Mutations in a nanobody against a Rhizophagus SAM domain-containing protein

The target was a SAM domain-containing protein from Rhizophagus: MSSQASSPASPASPASITEEISTRTMSDVVKDFNTEELIEYLGRKDLKLDENDIKILRKEKISGLAFLKLTKENFRSFGLTLGPATVLAEFIEGLSQKL

The starting nanobody, numbered sequentially along its chain, was: QVQLVESGGGPVEAGGSLRLSCAASGRTSSNLVMAWFRQAPGKEREFLSVLSWSGSYSSIADSVKGRFTMSRDPAKITVYLQMNGLKPEDTAVYYCAAVMTKFYRGVGDPLFYDDWGQGTQVTVSS

In silico complex, binder last:
């Protein structure tokens, strides 16, 4: 897709050529989420996070922009166990992949 | 997961009308949000319209406002796109999309949606 996707999306996205190849990734959508939007999104992705994991994310007020910058070590320091911390770190890495 | 099947596309003369349907099945809830997008050859997927099943949210793109209307069947999980005054520029594959959410930030972005139909072709001749 073309190079049109450098800004946060609006409801009425304008809409380019062949060769156009979007450089948008899911991280471009996620970065604008507030904490509750992020939590809902993560719940849809079947990451097997339990209520305690979600409670920690909410307590730390992790928004989408912050989430994209977190490492496994950060998640562990917040109190997540190794499993969820690993899953979230790998999930974050995947968000930069194109459709 | 929601399975989506579009129908109702086809050839139509400029100025004409079509009604597209999208039937949803699978695991749904009152948080269901359904949308119409289209993609013309060589272009990015364009947002057209969205509605939430609860009725709390709807939107339609300015480019088709006044000509296209999205609605739903109260008896089954099916949405419609009524397209009037069709123009050659409306020629595209029309897609139905769905997501379960209580939040509507980003509904105009195709990446917002989790489930997609296969699309139905609309071809408007001049």
């Amino acid at each position: 897709m073309s190079s049109q996707a450098s800004s946060p999306a609006s409801p009425a996205s304008p809409a380019s050529i062949t060769e156009e190849i979007s450089t948008r990734t899911m991280s471009d959508v996620v970065k604008d989420f507030n904490t509750e939007e992020l939590i809902e999104y993560l719940g849809r992705k079947d990451l097997k996070l339990d209520e305690n994991d979600i409670k920690i994310l909410r307590k730390e007020k992790i928004s989408g922009l912050a989430f994209l910058k977190l490492t496994k070590e950060n998640f562990r320091s917040f109190g997540l166990t190794l499993g969820p911390a690993t899953v979230l770190a790998e999930f974050i890495e995947g968000l930069s992949q194109k459709l | 997961q929601v399975q989506l099947v579009e129908s109702g596309g086809g050839p139509v003369e400029a100025g004409g009308s079509l009604r597209l349907s999208c039937a949803a099945s699978g695991r749904t809830s009152s948080n269901l949000v359904m949308a119409w997008f289209r993609q013309a050859p060589g272009k990015e997927r364009e947002f057209l319209s969205v509605l939430s099943w609860s009725g709390s949210y709807s939107s339609i793109a300015d480019s088709v406002k006044g000509r296209f209307t999205m609605s739903r069947d109260p008896a089954k999980i099916t949405v419609y796109l009524q397209m009037n005054g069709l123009k050659p520029e409306d020629t595209a594959v029309y897609y139905c999309a769905a997501v379960m959410t209580k939040f509507y930030r980003g509904v105009g972005d195709p990446l917002f949606y989790d489930d997609w139909g296969q699309g139905t072709q609309v071809t408007v001749s001049s």

All structures and outcomes here were predicted by computation, and none was measured experimentally.

1. With threonine in place of Lys102, in the nanobody's CDR3 loop, the mutant ranked about the same as the starting design. Lys102 had hydrogen-bonded to target Glu40 through its backbone, and threonine kept that bond while adding its own hydrogen bonding and packing there. The pose shifted, however, and nanobody Phe103 exchanged target Glu36 for Phe33. The starting sequence remained the working design.

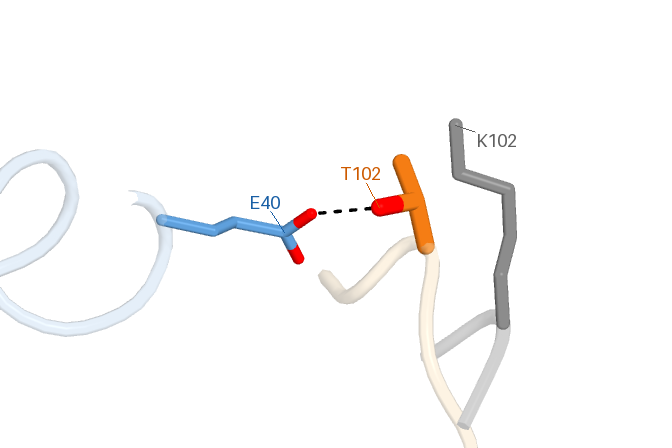
Threonine (orange) in place of Lys102 (gray), with target Glu40 (blue). Here and below, any dashes link polar atoms that lie close in one sampled model; the text goes by what most predictions agree on, which may be fewer bonds.

2. Histidine in place of nanobody Thr101 ranked worse. Threonine had made a hydrogen bond to target Glu40, whereas the mutant could not be placed reliably on the target. The larger ring may have been unable to fit where a small hydroxyl group had served.

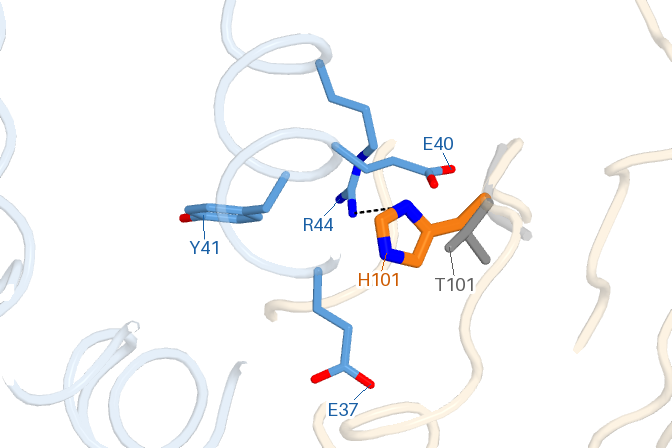
Histidine in place of Thr101, with target Glu37, Glu40, Tyr41 and Arg44.

3. A nanobody carrying proline in place of Thr101 and phenylalanine in place of Arg105 ranked far worse. Thr101 had bonded to target Glu40, while Arg105 had lain against target Asp32 and formed a salt bridge with Glu37. Neither replacement side chain could supply those polar interactions. No dependable pose emerged, and the loss could not be assigned to either mutation alone.

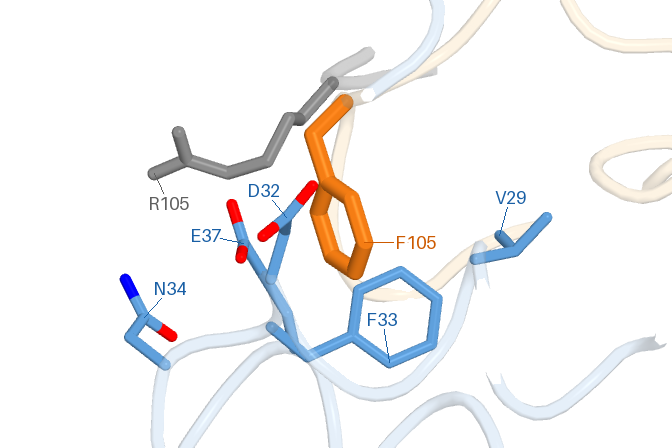
Phenylalanine in place of Arg105, overlaid on the earlier pose, with target Val29, Asp32, Phe33, Asn34 and Glu37.

4. Leucine in place of Lys102, together with leucine in place of Gly108, left the nanobody's rank essentially unchanged. The backbone bond from position 102 to target Glu40 survived, as main-chain bonds often can, and position 108 had no lasting target contact before or after. The pose moved and nanobody Phe112 met target Phe33, but the pair was not kept.

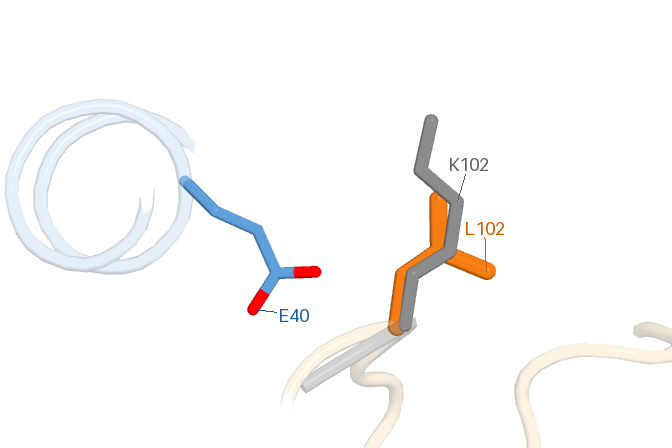
Leucine in place of Lys102, with target Glu40.

5. The mutant with glutamate in place of Phe103 ranked worse. The nanobody's aromatic ring had rested on Glu36, Glu37 and Glu40 of a target helix. Putting another negative charge among those glutamates probably caused repulsion, and the modelled complex became uncertain.

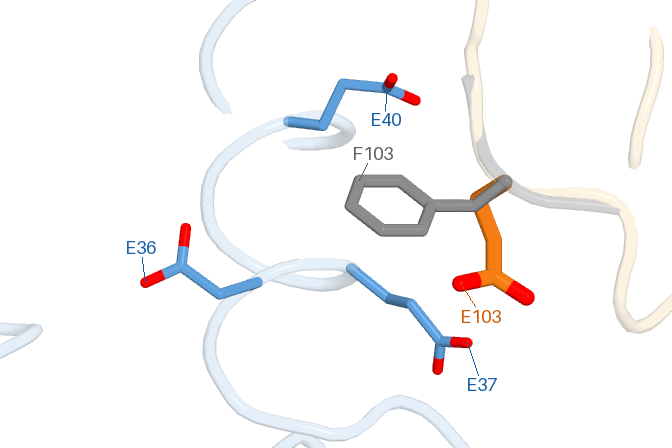
Glutamate in place of Phe103, overlaid on the earlier pose, with target Glu36, Glu37 and Glu40.

6. Valine in place of nanobody Lys102 ranked worse, and no trustworthy pose was found. The earlier contacts did not explain this, since lysine had bonded to target Glu40 through backbone atoms that valine also has.

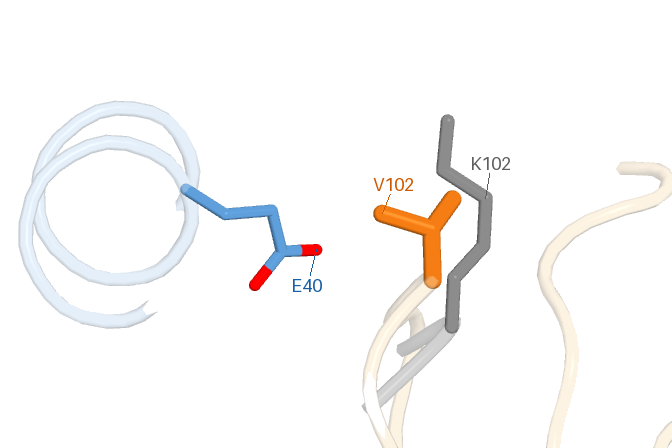
Valine in place of Lys102, with target Glu40.

7. With glutamine in place of Phe112, the nanobody ranked far worse. Phenylalanine had only grazed target Arg44, so direct contact hardly accounted for the mutant's lack of a clear binding mode. A hydrophobic side chain here may have helped hold CDR3 in shape.

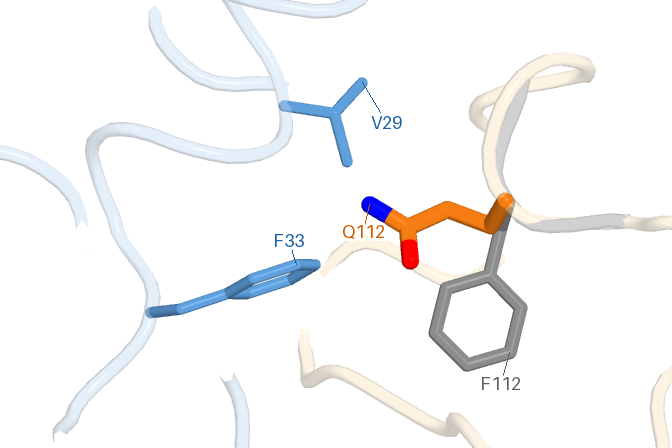
Glutamine in place of Phe112, overlaid on the earlier pose, with target Val29 and Phe33.

8. Lysine in place of nanobody Arg105 ranked about level with the working design and was not adopted. In a shifted pose, lysine preserved the packing against target Asp32 and Glu37 and the salt bridge to Glu37, and it added a hydrogen bond to the Asp32 backbone. One long, positive side chain could apparently stand in for another.

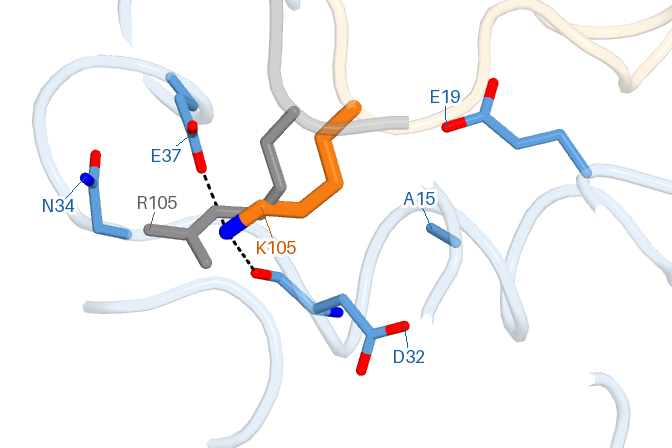
Lysine in place of Arg105, with target Ala15, Glu19, Asp32, Asn34 and Glu37.

9. When the nanobody carried aspartate in place of Arg105, it ranked far worse. Arginine had paired with target Glu37 and lain beside Asp32, so the mutation put a short acid where both would be expected to repel it. The prediction settled on no convincing complex.

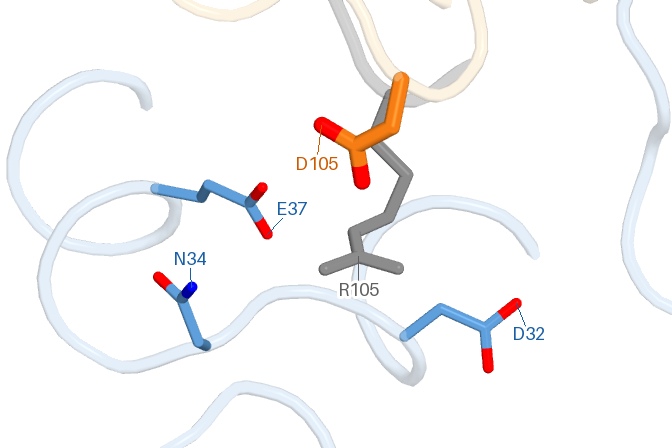
Aspartate in place of Arg105, overlaid on the earlier pose, with target Asp32, Asn34 and Glu37.

10. Serine in place of Phe103, combined with lysine in place of Gly108, made the nanobody rank worse and left its placement unresolved. Gly108 had made no regular target contact, whereas Phe103 had covered target Glu36, Glu37 and Glu40. Losing the ring was the likelier cause, though this mutant did not separate the two mutations.

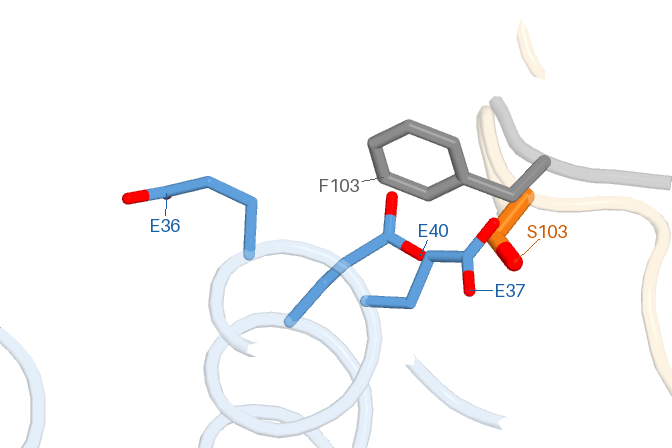
Serine in place of Phe103, with target Glu36, Glu37 and Glu40.

11. Methionine in place of nanobody Arg105 ranked far worse, with no reliable pose. Methionine offered much of arginine's length and flexibility but could not form its salt bridge to target Glu37. Set beside the tolerated lysine, this suggested that position 105 needed positive charge.

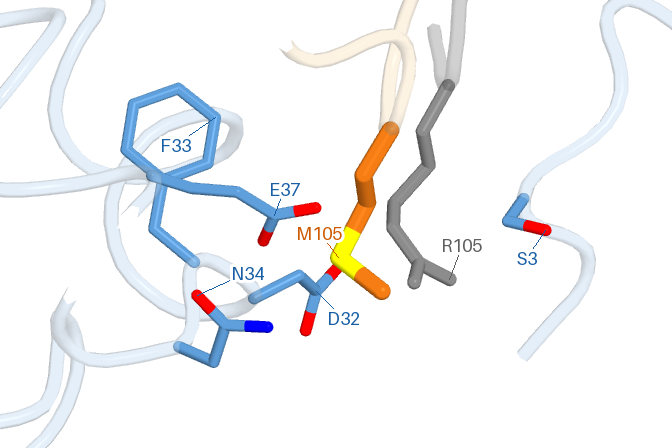
Methionine in place of Arg105, with target Ser3, Asp32, Phe33, Asn34 and Glu37.

12. On its own, leucine in place of nanobody Gly108 ranked better, and this mutant became the working design. Neither residue touched the target consistently, but nanobody Phe112 now rested against target Phe33. The benefit was probably indirect, perhaps because replacing a flexible glycine steadied the loop. The same contact had appeared in mutant 4, where Leu102 may have offset the gain.

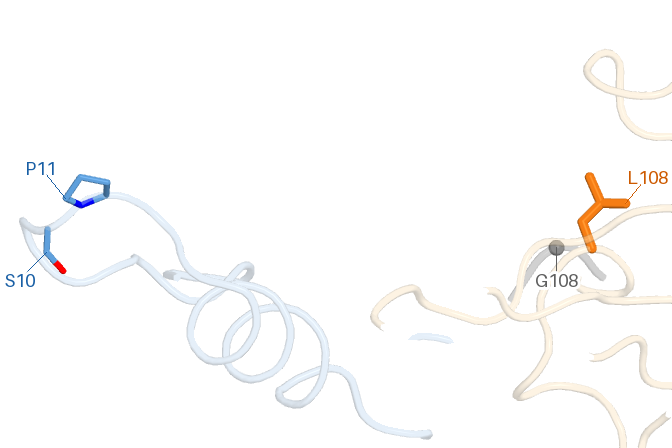
Leucine in place of Gly108, with target Ser10 and Pro11.

13. In the new working design, serine in place of Phe103 ranked far worse. The ring had spanned target Glu36, Glu37 and Glu40, and without it the nanobody had no well-defined position. Serine was presumably too small to cover the carbon portions of those side chains, which offer a packing surface despite their charged tips.

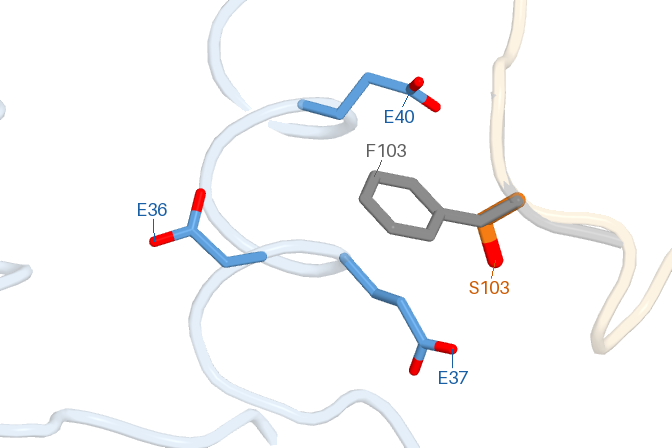
Serine in place of Phe103, overlaid on the earlier pose, with target Glu36, Glu37 and Glu40.

14. The mutant bearing arginine in place of Phe103 ranked worse. Arginine still lay against target Glu37 and Glu40 but gave up Glu36, and as the pose moved, nanobody Leu111 lost touch with target Val29. Arg103 formed no salt bridge, suggesting that this acidic patch suited a flat ring better than an opposite charge.

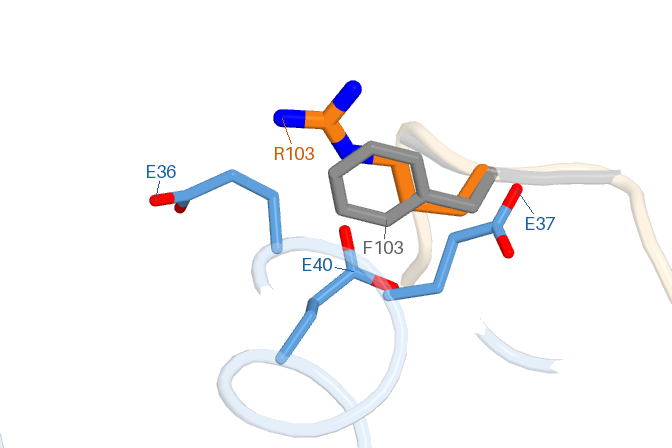
Arginine in place of Phe103, with the earlier nanobody overlaid on the new pose beside target Glu36, Glu37 and Glu40.

15. With isoleucine in place of Phe112, the nanobody ranked far better, and the mutation joined Leu108 in the working design. Both side chains contacted target Phe33, so a change of partner did not explain the gain. The compact, branched isoleucine may have fitted more snugly while retaining the hydrophobic character that glutamine had lacked.

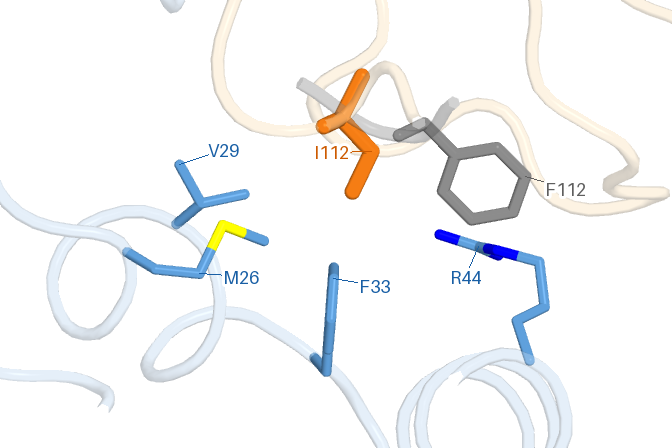
Isoleucine in place of Phe112, with target Met26, Val29, Phe33 and Arg44.

16. A nanobody with lysine in place of Arg105 and asparagine in place of Asp114 ranked far worse. Lysine retained arginine's interactions with target Asp32 and Glu37 but lost Phe33. Asp114 had formed salt bridges with target Arg44 and Lys45, which neutral asparagine only brushed. The pose shifted, and nanobody Met100 gained a backbone hydrogen bond to target Arg44. Because lysine had been tolerated earlier, the lost salt bridges were the likelier cause, although Asn114 was never tested alone.

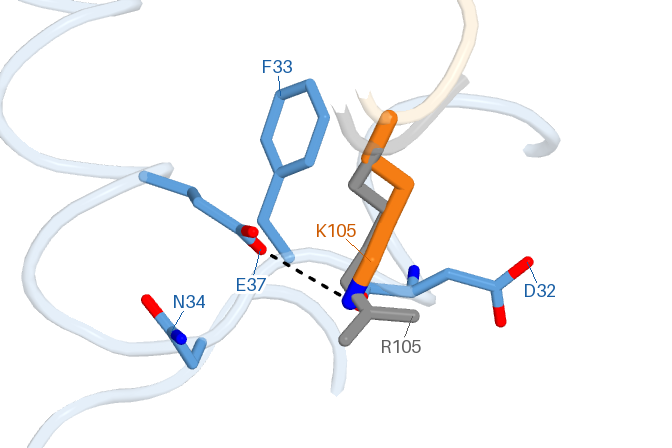
Lysine in place of Arg105, with target Asp32, Phe33, Asn34 and Glu37.

17. Threonine in place of Lys102, now in the nanobody carrying Leu108 and Ile112, ranked worse. As in mutant 1, it added hydrogen bonding and packing at target Glu40, while the pose shifted and nanobody Phe103 traded target Glu36 for Phe33. These contacts did not explain why a formerly neutral mutation now carried a cost; its effect evidently depended on the surrounding sequence.

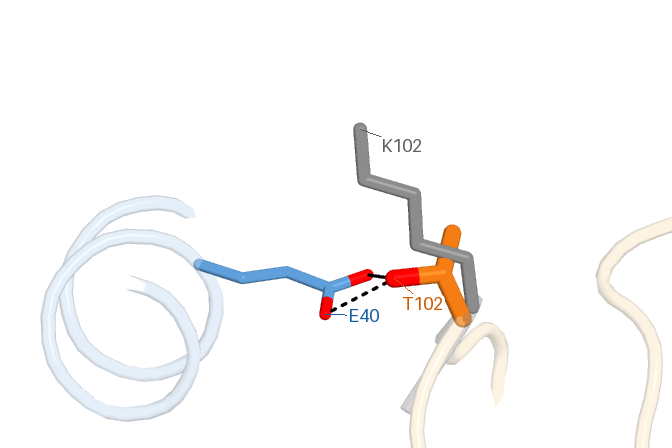
Threonine in place of Lys102, with target Glu40.

18. Pairing threonine in place of Lys102 with phenylalanine in place of Gly106 gave a nanobody that ranked better, and both mutations were kept. Glycine had made no persistent contact, but the new ring lay across target Val29, Asp32, Phe33 and Glu37. Nanobody Arg105 gave up its packing on the last three while keeping its polar bonds, and Thr102 added a hydrogen bond to target Glu40. Since threonine alone had ranked worse in the same working design, the gain most likely came from Phe106.

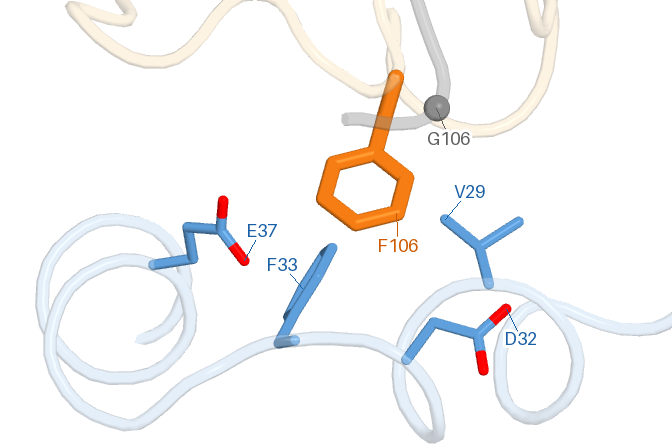
Phenylalanine in place of Gly106, with target Val29, Asp32, Phe33 and Glu37.

The best design overall carried Thr102, Phe106, Leu108 and Ile112, all in CDR3. It ranked far better than the starting nanobody, and its interface was predicted with confidence.

Its sequence was: QVQLVESGGGPVEAGGSLRLSCAASGRTSSNLVMAWFRQAPGKEREFLSVLSWSGSYSSIADSVKGRFTMSRDPAKITVYLQMNGLKPEDTAVYYCAAVMTTFYRFVLDPLIYDDWGQGTQVTVSS

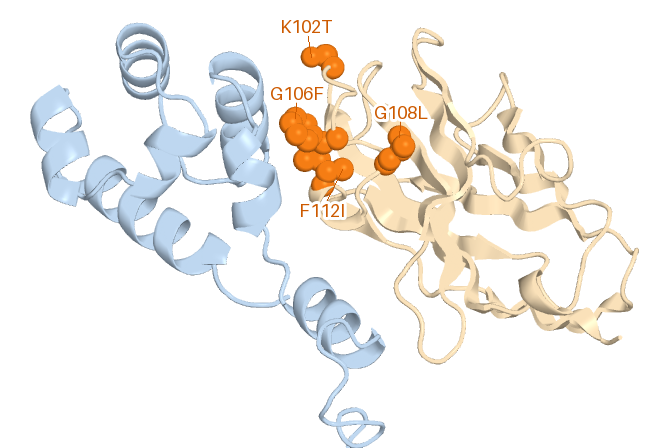
The whole final complex, with the target pale blue, the nanobody pale orange and the side chains that differ from the start as orange spheres.

Against this target, the predictions favored a CDR3 that combined hydrophobic packing with well-placed charges. They preferred an aromatic ring at nanobody position 103, over target Glu36, Glu37 and Glu40, and another at 106, over target Val29, Asp32, Phe33 and Glu37. At 112 they favored a branched aliphatic residue, which in the final model touched target Phe33 and made a backbone hydrogen bond to Arg44. Leucine at 108 appeared to help indirectly. Nanobody Val99 and Leu111, neither of which was varied, added packing against target Arg44 and against target Arg24 and Val29, respectively.

Among the polar positions, the predictions favored a long, positive side chain at nanobody position 105 for target Glu37, threonine at 101 for target Glu40, and probably an acid at 114 for target Arg44 and Lys45. Nanobody Asp109 paired with target Arg24, though its importance went untested. Position 102 held target Glu40 through its backbone, and its side-chain preference depended on context. The changes to avoid, by these predictions, were a small or charged residue at nanobody position 103, a neutral or acidic one at 105, histidine at 101, valine at 102, and a polar residue such as glutamine at 112.